# Mutations in a nanobody designed against H+-ATPase subunit F

Target, archaeal/vacuolar-type H+-ATPase subunit F: MQFYVISDNIDTRMGMRLAGIDGVVVHEEEEVRNALRNALANRSIGVILMTEKLVRLCDSFVYDIKLNRKTPLIVEIPDRHGTSQITQTISRYVSDAIGVTI

Starting nanobody (VHH): QVQLVESGGGSVQAGGSLRLSCAASGRTDSIDEYAWFRQAPGKERENVAVIDLRYGKTYYAESVKGRFTISRDNAKNTVYLQMNSLKPEDTAVYYCAARTGPLALYGPNDDAYYWGQGTQVTVSS

In silico complex, binder last:
């Protein structure tokens, strides 16, 4: 089971990269839709981390996944993080959300 | 703390209708999502309907879309699930759920919700 991050900002993407989590930085609704489709096509991805702004941008698609699929789990993470503790802050959010230490 | 109390469950013949109610009390001003879940015997709990207070939208699982309607009476802190065209497959314990806080989860994660006690819905052939 792999994690994947879809972020609207580079700080979140780089923080996740340091934690060994692959992902993308995107900004427009169609880019987010494509990132989600690509992640859904990869059955190794069990958890998608999405920044709050992008969940709001594509809320219909995110909820369709939530309600109609057993996998992946989509975790909404806060948009901006301070750069000094980015990796540990993101790891804490994920651990709190799914009960698994990264 | 948030407390949720469901009511309105019961038995009905296929094709019939039921309306479930969920009364919320406690610190309800911090709630940003209400949902209905159901669990049939021997199956995992599934999310069937969501009302998202942050975005003002409703969402439905494919299995109930067009038949179930989630709604809210803000003045009474009450959420409803109108269930029409009921099928035997809808037989389950139905749970009201509410979520607070900034971290939203989109998938089966029971720890993020406050839960009601559940109400039984039985649909006979």

The site combined a helical face of the target, including R56, D59, Y63 and K66, with a strand running from L73 to E76. In the starting model, the binder's CDR1 and CDR2 mainly faced the helix, while CDR3 paired with the strand through backbone hydrogen bonds and reached target Y93. Residues are numbered sequentially along each chain, without an antibody numbering scheme.

None of these binders was made or assayed; all structures and binding effects were predicted. Each trial mutated the incumbent, the best binder up to that point, and was compared with it.

## Trial 1: E33Y

Within the binder, E33Y decreased predicted affinity for the target. In CDR1, E33 had formed a hydrogen bond with target Y63 and a salt bridge with target K66. The mutant could not be placed reliably, so its contacts were unknown, but a bulky, neutral ring may have been a poor substitute for a carboxylate beside lysine. The mutation was dropped.

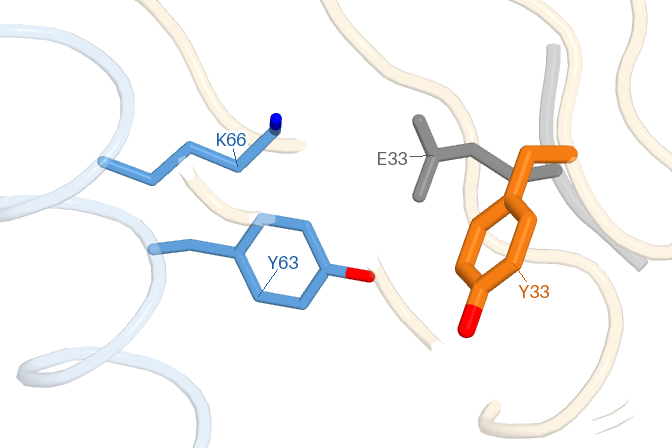
E33Y beside target Y63 and K66, with the old side chain in gray, the new one in orange and target residues in blue. Only one of the repeated predictions is pictured each time, with dashes for its possible hydrogen bonds; the text follows the consensus of the predictions, so the two can differ.

## Trial 2: G107F

With G107F, the binder was expected to bind about as tightly. In CDR3, G107 had only grazed target K66 and L73, whereas phenylalanine rested against target L73 and A97. However, binder A104 lost its backbone hydrogen bond to target E76, and binder Y106 left target V55. The gains and losses may have cancelled, and the starting design remained the incumbent.

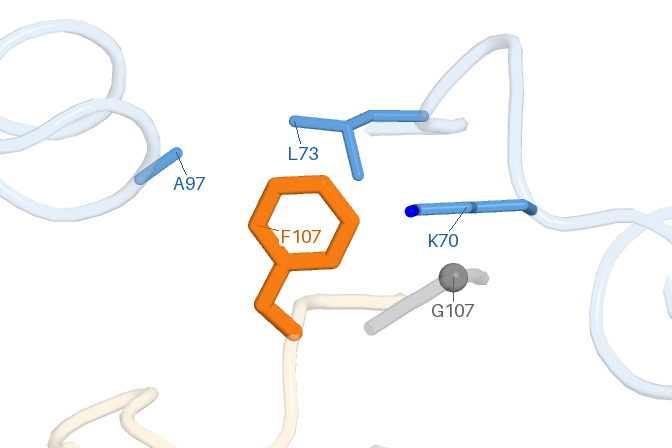
G107F near target K70, L73 and A97, with the old binder superimposed on the new pose.

## Trial 3: R54H+K57H

With R54H+K57H, the binder was predicted to grip the target far worse. Both CDR2 residues had formed salt bridges, R54 with target E76 and K57 with target D59. No dependable pose emerged for the mutant. Histidine is shorter and mostly uncharged at neutral pH, so it probably could not sustain those pairings, although the two effects were not separated. Neither mutation was kept.

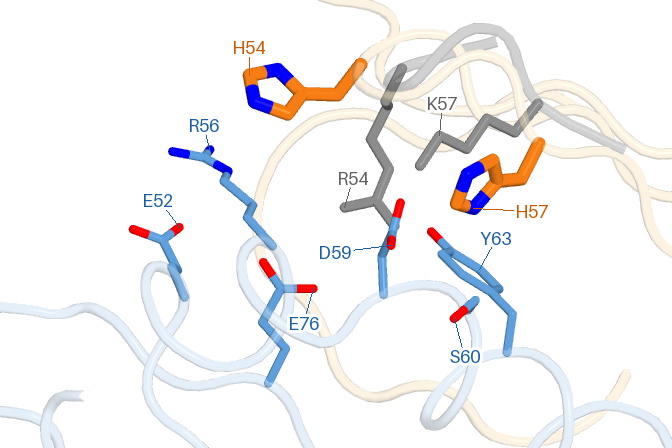
R54H+K57H among target residues including R56, D59, Y63 and E76.

## Trial 4: Y106A

With Y106A in place, predicted binding stayed roughly level. In CDR3, Y106 had nestled among target V55, V62, Y63, K66 and I74, hydrogen-bonding to target E76 and, backbone to backbone, to I74. Alanine kept no consistent contact, the pose shifted, and binder E33 and A104 lost their links to target K66 and E76, respectively. The contacts did not explain why this cost so little. The incumbent retained Y106.

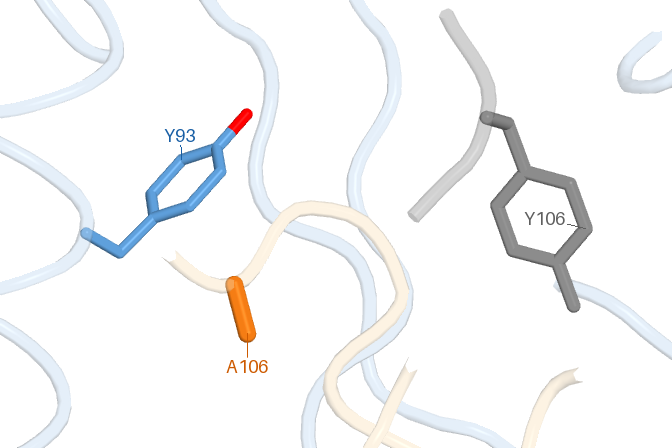
Y106A and target Y93, with the old binder superimposed on the new pose.

## Trial 5: L105I+D111S

The binder with L105I+D111S was predicted to outbind the incumbent. In CDR3, L105 had lain against target V75, whereas isoleucine met target L73 and A97. Binder D111 had lacked a stable contact, and serine just brushed target D96. A better fit of the β-branched side chain, or removal of a negative charge near that aspartate, could have been responsible. Both mutations were carried forward.

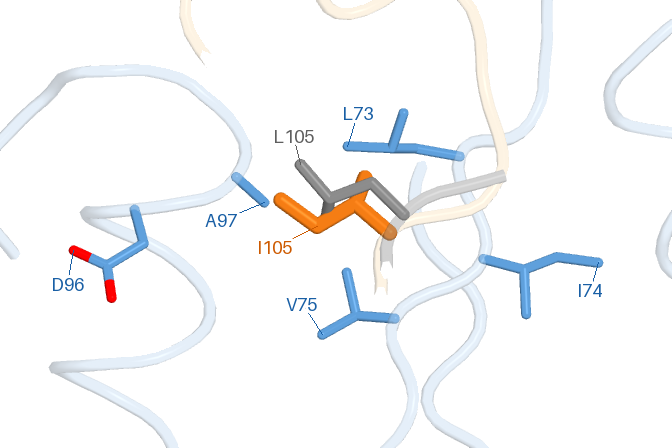
L105I beside target L73, I74, V75, D96 and A97.

## Trial 6: A104Y

With A104Y, modelled binding improved. Like alanine before it, this CDR3 tyrosine lay against target E76 and shared a backbone hydrogen bond with it. The larger side chain may have covered more surface, but the unchanged contacts gave no clear explanation. Y104 joined the incumbent.

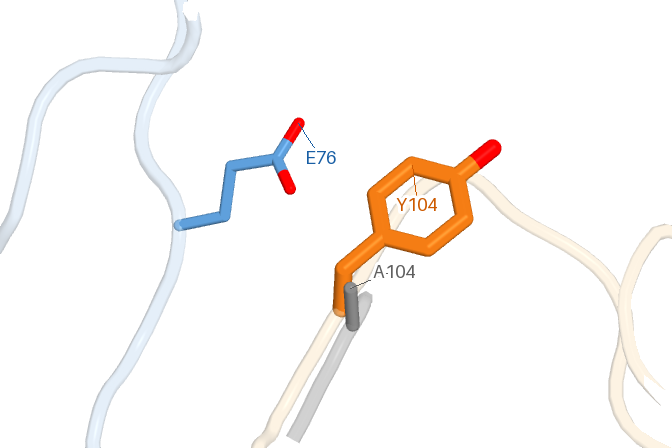
A104Y beside target E76.

## Trial 7: Y59W+L103V+Y106L

Together, Y59W+L103V+Y106L greatly decreased the binder's predicted affinity. In CDR2, tryptophan contacted target D59, S60 and Y63 but lacked the tyrosine's hydrogen bond to D59. In CDR3, V103 still met target Y93. Binder L106 preserved the backbone pairing with target I74 but lost target Y63, K66 and E76. Removal of either tyrosine hydroxyl may have contributed, and the set was discarded.

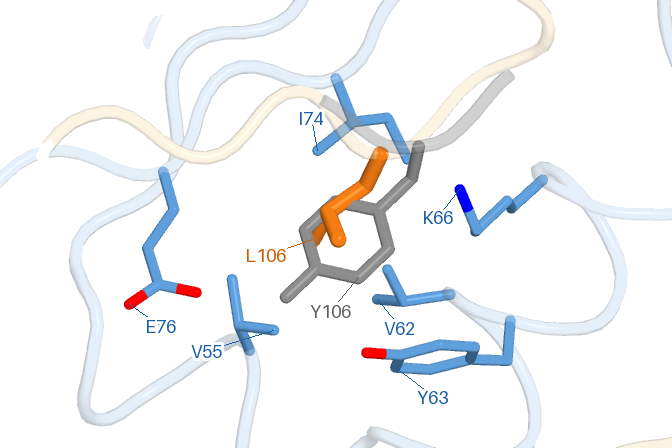
Y106L among target V55, V62, Y63, K66, I74 and E76.

## Trial 8: K57H+Y59W

With K57H+Y59W, the binder was expected to bind far less tightly. Both CDR2 residues had converged on target D59, K57 through a salt bridge and Y59 through a hydrogen bond. The mutant's pose was too uncertain to interpret, but the target carboxylate had plausibly lost its polar partners. The incumbent was unchanged.

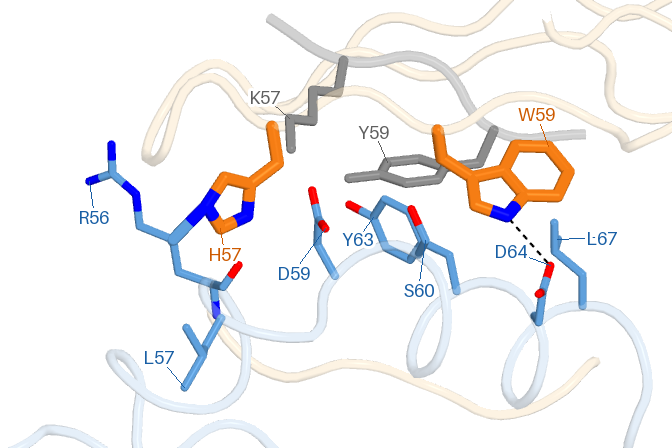
K57H+Y59W near target residues including D59, S60 and Y63.

## Trial 9: Y55D

With Y55D, the binder gripped the target worse in the prediction. In CDR2, Y55 had leaned on target R56. Aspartate instead sat near the negative charge of target D59, and binder R54 came close to the positive charge of target R56. Repulsion appeared to have replaced aromatic packing, and Y55 was retained.

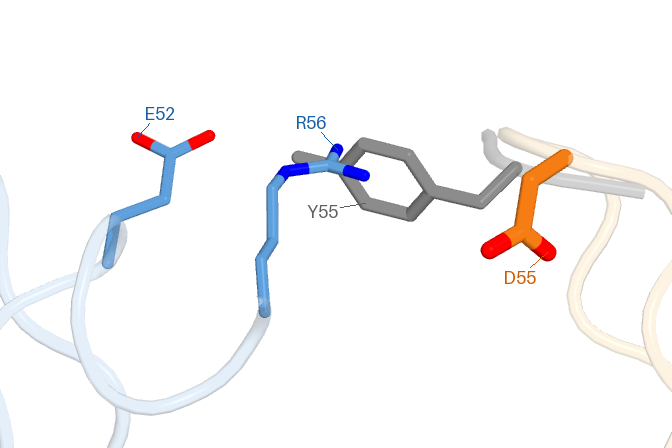
Y55D near target E52 and R56.

## Trial 10: G107D+Y113M

With G107D+Y113M in place, computed binding fell. In CDR3, G107 had lightly touched target K66 and L73, and Y113 had hydrogen-bonded to that lysine. Neither replacement held a contact. The pose also moved, separating binder Y106 from target V55 and V62 and breaking the backbone bond between binder Y104 and target E76. Either mutation could have unsettled the loop, and both were dropped.

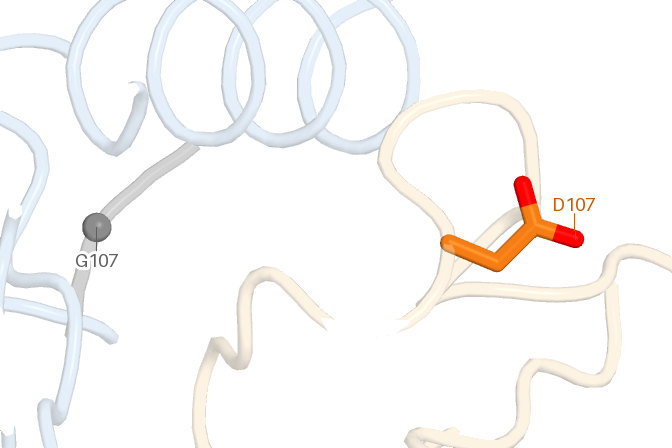
G107D with the old binder superimposed on the new pose and no target residue near enough to be drawn.

## Trial 11: Y59M

The binder with Y59M was predicted to underperform the incumbent by a wide margin. Methionine kept contact with target Y63 and reached target S60, but lost both the packing and the hydrogen bond with target D59. This single mutation suggested that hydrophobic bulk could not replace a ring presenting a hydroxyl to the carboxylate, consistent with the trials containing Y59W. Binder Y59 stayed.

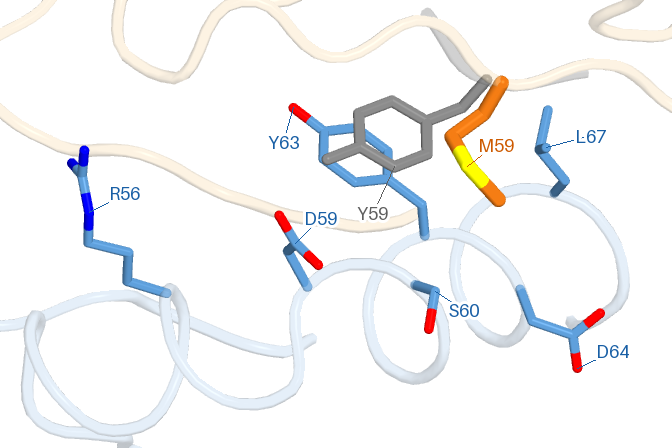
Y59M facing target residues including D59, S60 and Y63.

## Trial 12: Y106M

With Y106M, predicted binding weakened. Methionine touched target K66 and I74 but gave up the tyrosine's hydrogen bonds and its packing with target V55, V62 and Y63. Those losses alone were an incomplete explanation, because Y106A had been about neutral. Its different pose or earlier sequence background may have mattered. The incumbent stood.

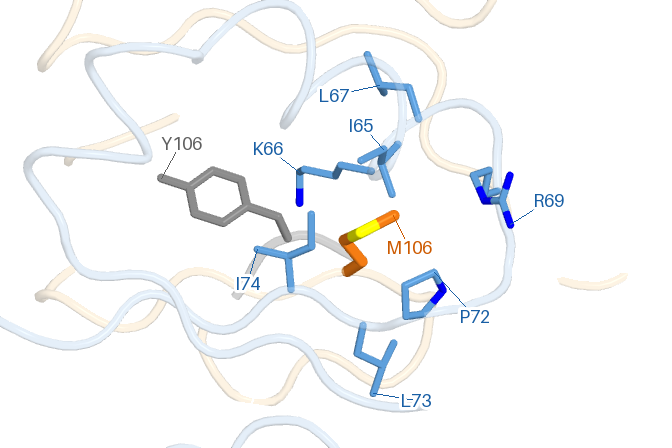
Y106M near target residues including K66, L73 and I74.

## Trial 13: L103Y+Y106S+Y113P

Within the binder, L103Y+Y106S+Y113P sharply decreased predicted affinity. Position 103 exchanged packing against target Y93 for glancing contacts with target V75, E76 and D96. Binder S106 still met target K66 and hydrogen-bonded to the backbone of target I74, but lacked most of the ring's packing. Binder P113 lost the hydrogen bond to target K66. The damage could not be assigned to any one of these CDR3 mutations, and none was kept.

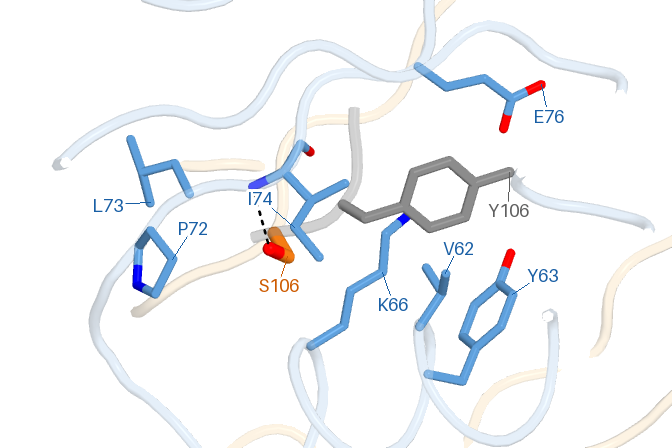
Y106S among target residues including Y63, K66, I74 and E76.

## Trial 14: D52N+T100S+P108G

With D52N+T100S+P108G, the binder was expected to bind more tightly. In CDR2, D52 had hydrogen-bonded to target Y63 at the start but only skimmed it in the incumbent. Asparagine restored that bond, and binder E33 gained packing against the same ring. In CDR3, position 100 had no persistent contact before or after, while P108G traded packing with target K70 for faint contact with target L73 and A97. Closer engagement of target Y63 was a plausible cause, as was added loop flexibility. All three mutations were carried forward.

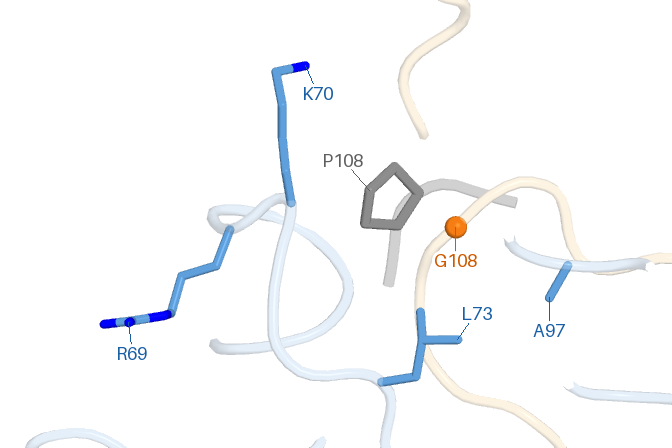
P108G near target R69, K70, L73 and A97.

## Trial 15: Y55L+P102K+A112Y

With Y55L+P102K+A112Y, the binder's modelled grip worsened. Binder Y55 had covered target R56 and D59, whereas leucine reached only R56. In CDR3, position 102 remained unengaged. The new Y112 packed against and hydrogen-bonded to target K66, but binder Y113 lost its own bond to that lysine. This exchange may have done too little to offset the smaller side chain at binder position 55. The set was dropped.

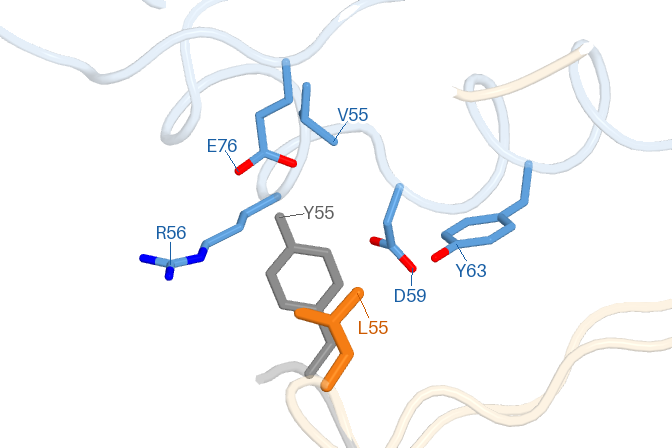
Y55L near target residues including R56 and D59.

## Trial 16: R99L+Y113Q

With R99L+Y113Q in place, predicted binding fell steeply. In CDR3, R99 had been in marginal contact with target Y63 and K66, and Y113 had hydrogen-bonded to the latter. Neither replacement engaged the target steadily. Gains elsewhere, including a restored salt bridge from binder E33 to target K66, did not compensate. Loss of the tyrosine's bond or altered loop support may have been responsible, and the incumbent was retained.

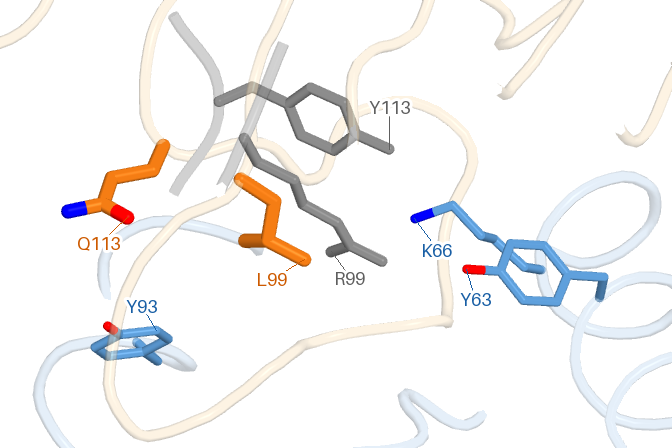
R99L+Y113Q with target Y63, K66 and Y93.

## Trial 17: Y55R+G107N

The binder with Y55R+G107N was computed to fall far short of the incumbent. Binder R55 still lay against target D59 but placed a positive charge beside target R56, where tyrosine had packed. Binder N107 settled against target K66 and L73, which glycine had only grazed, and hydrogen-bonded to the backbone of target P72 and I74. Repulsion may have outweighed these gains, although neither mutation was tried alone. Both were discarded.

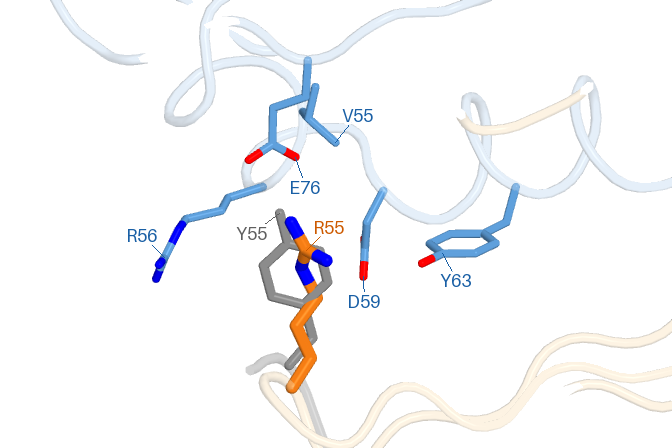
Y55R near target V55, R56, D59, Y63 and E76.

## Final design: D52N+T100S+A104Y+L105I+P108G+D111S

The best design was that of trial 14, which also carried the mutations of trials 5 and 6. It was predicted to bind far better than the starting nanobody, and its interface was modelled with confidence.

Final sequence: QVQLVESGGGSVQAGGSLRLSCAASGRTDSIDEYAWFRQAPGKERENVAVINLRYGKTYYAESVKGRFTISRDNAKNTVYLQMNSLKPEDTAVYYCAARSGPLYIYGGNDSAYYWGQGTQVTVSS

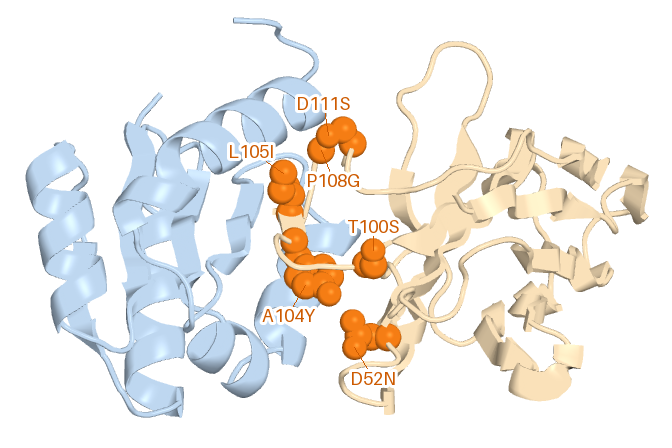
The whole final complex, with the target in pale blue, the binder in pale orange and side chains that differ from the start as orange spheres.

## What the predictions favored

Against the target helix, the predictions favored aromatic packing combined with specific polar partners. Target D59 was best served by binder K57 and Y59, with the tyrosine supported most directly. Target Y63 was surrounded by binder E33, V50, N52 and Y59, and binder Y55 laid a neutral ring across the oppositely charged target R56 and D59.

Along the target strand, the favored binder paired its backbone at Y104 and Y106 with target E76 and I74, and offered its positively charged R54 to that glutamate. Tyrosine was preferred to alanine at binder position 104, whereas the evidence for the ring at 106 was mixed. The aliphatic binder residues L103 and I105 covered target Y93 and A97. Binder Y113 supplied a hydrogen bond to target K66, and every design replacing it fared worse, though always alongside other mutations.

The predictions argued against either charge at binder position 55, tyrosine at 33, methionine at 59 or 106, and histidines in place of the basic CDR2 residues. Additional contacts brought no predicted benefit at binder positions 107 or 112, where they came with losses elsewhere in the interface.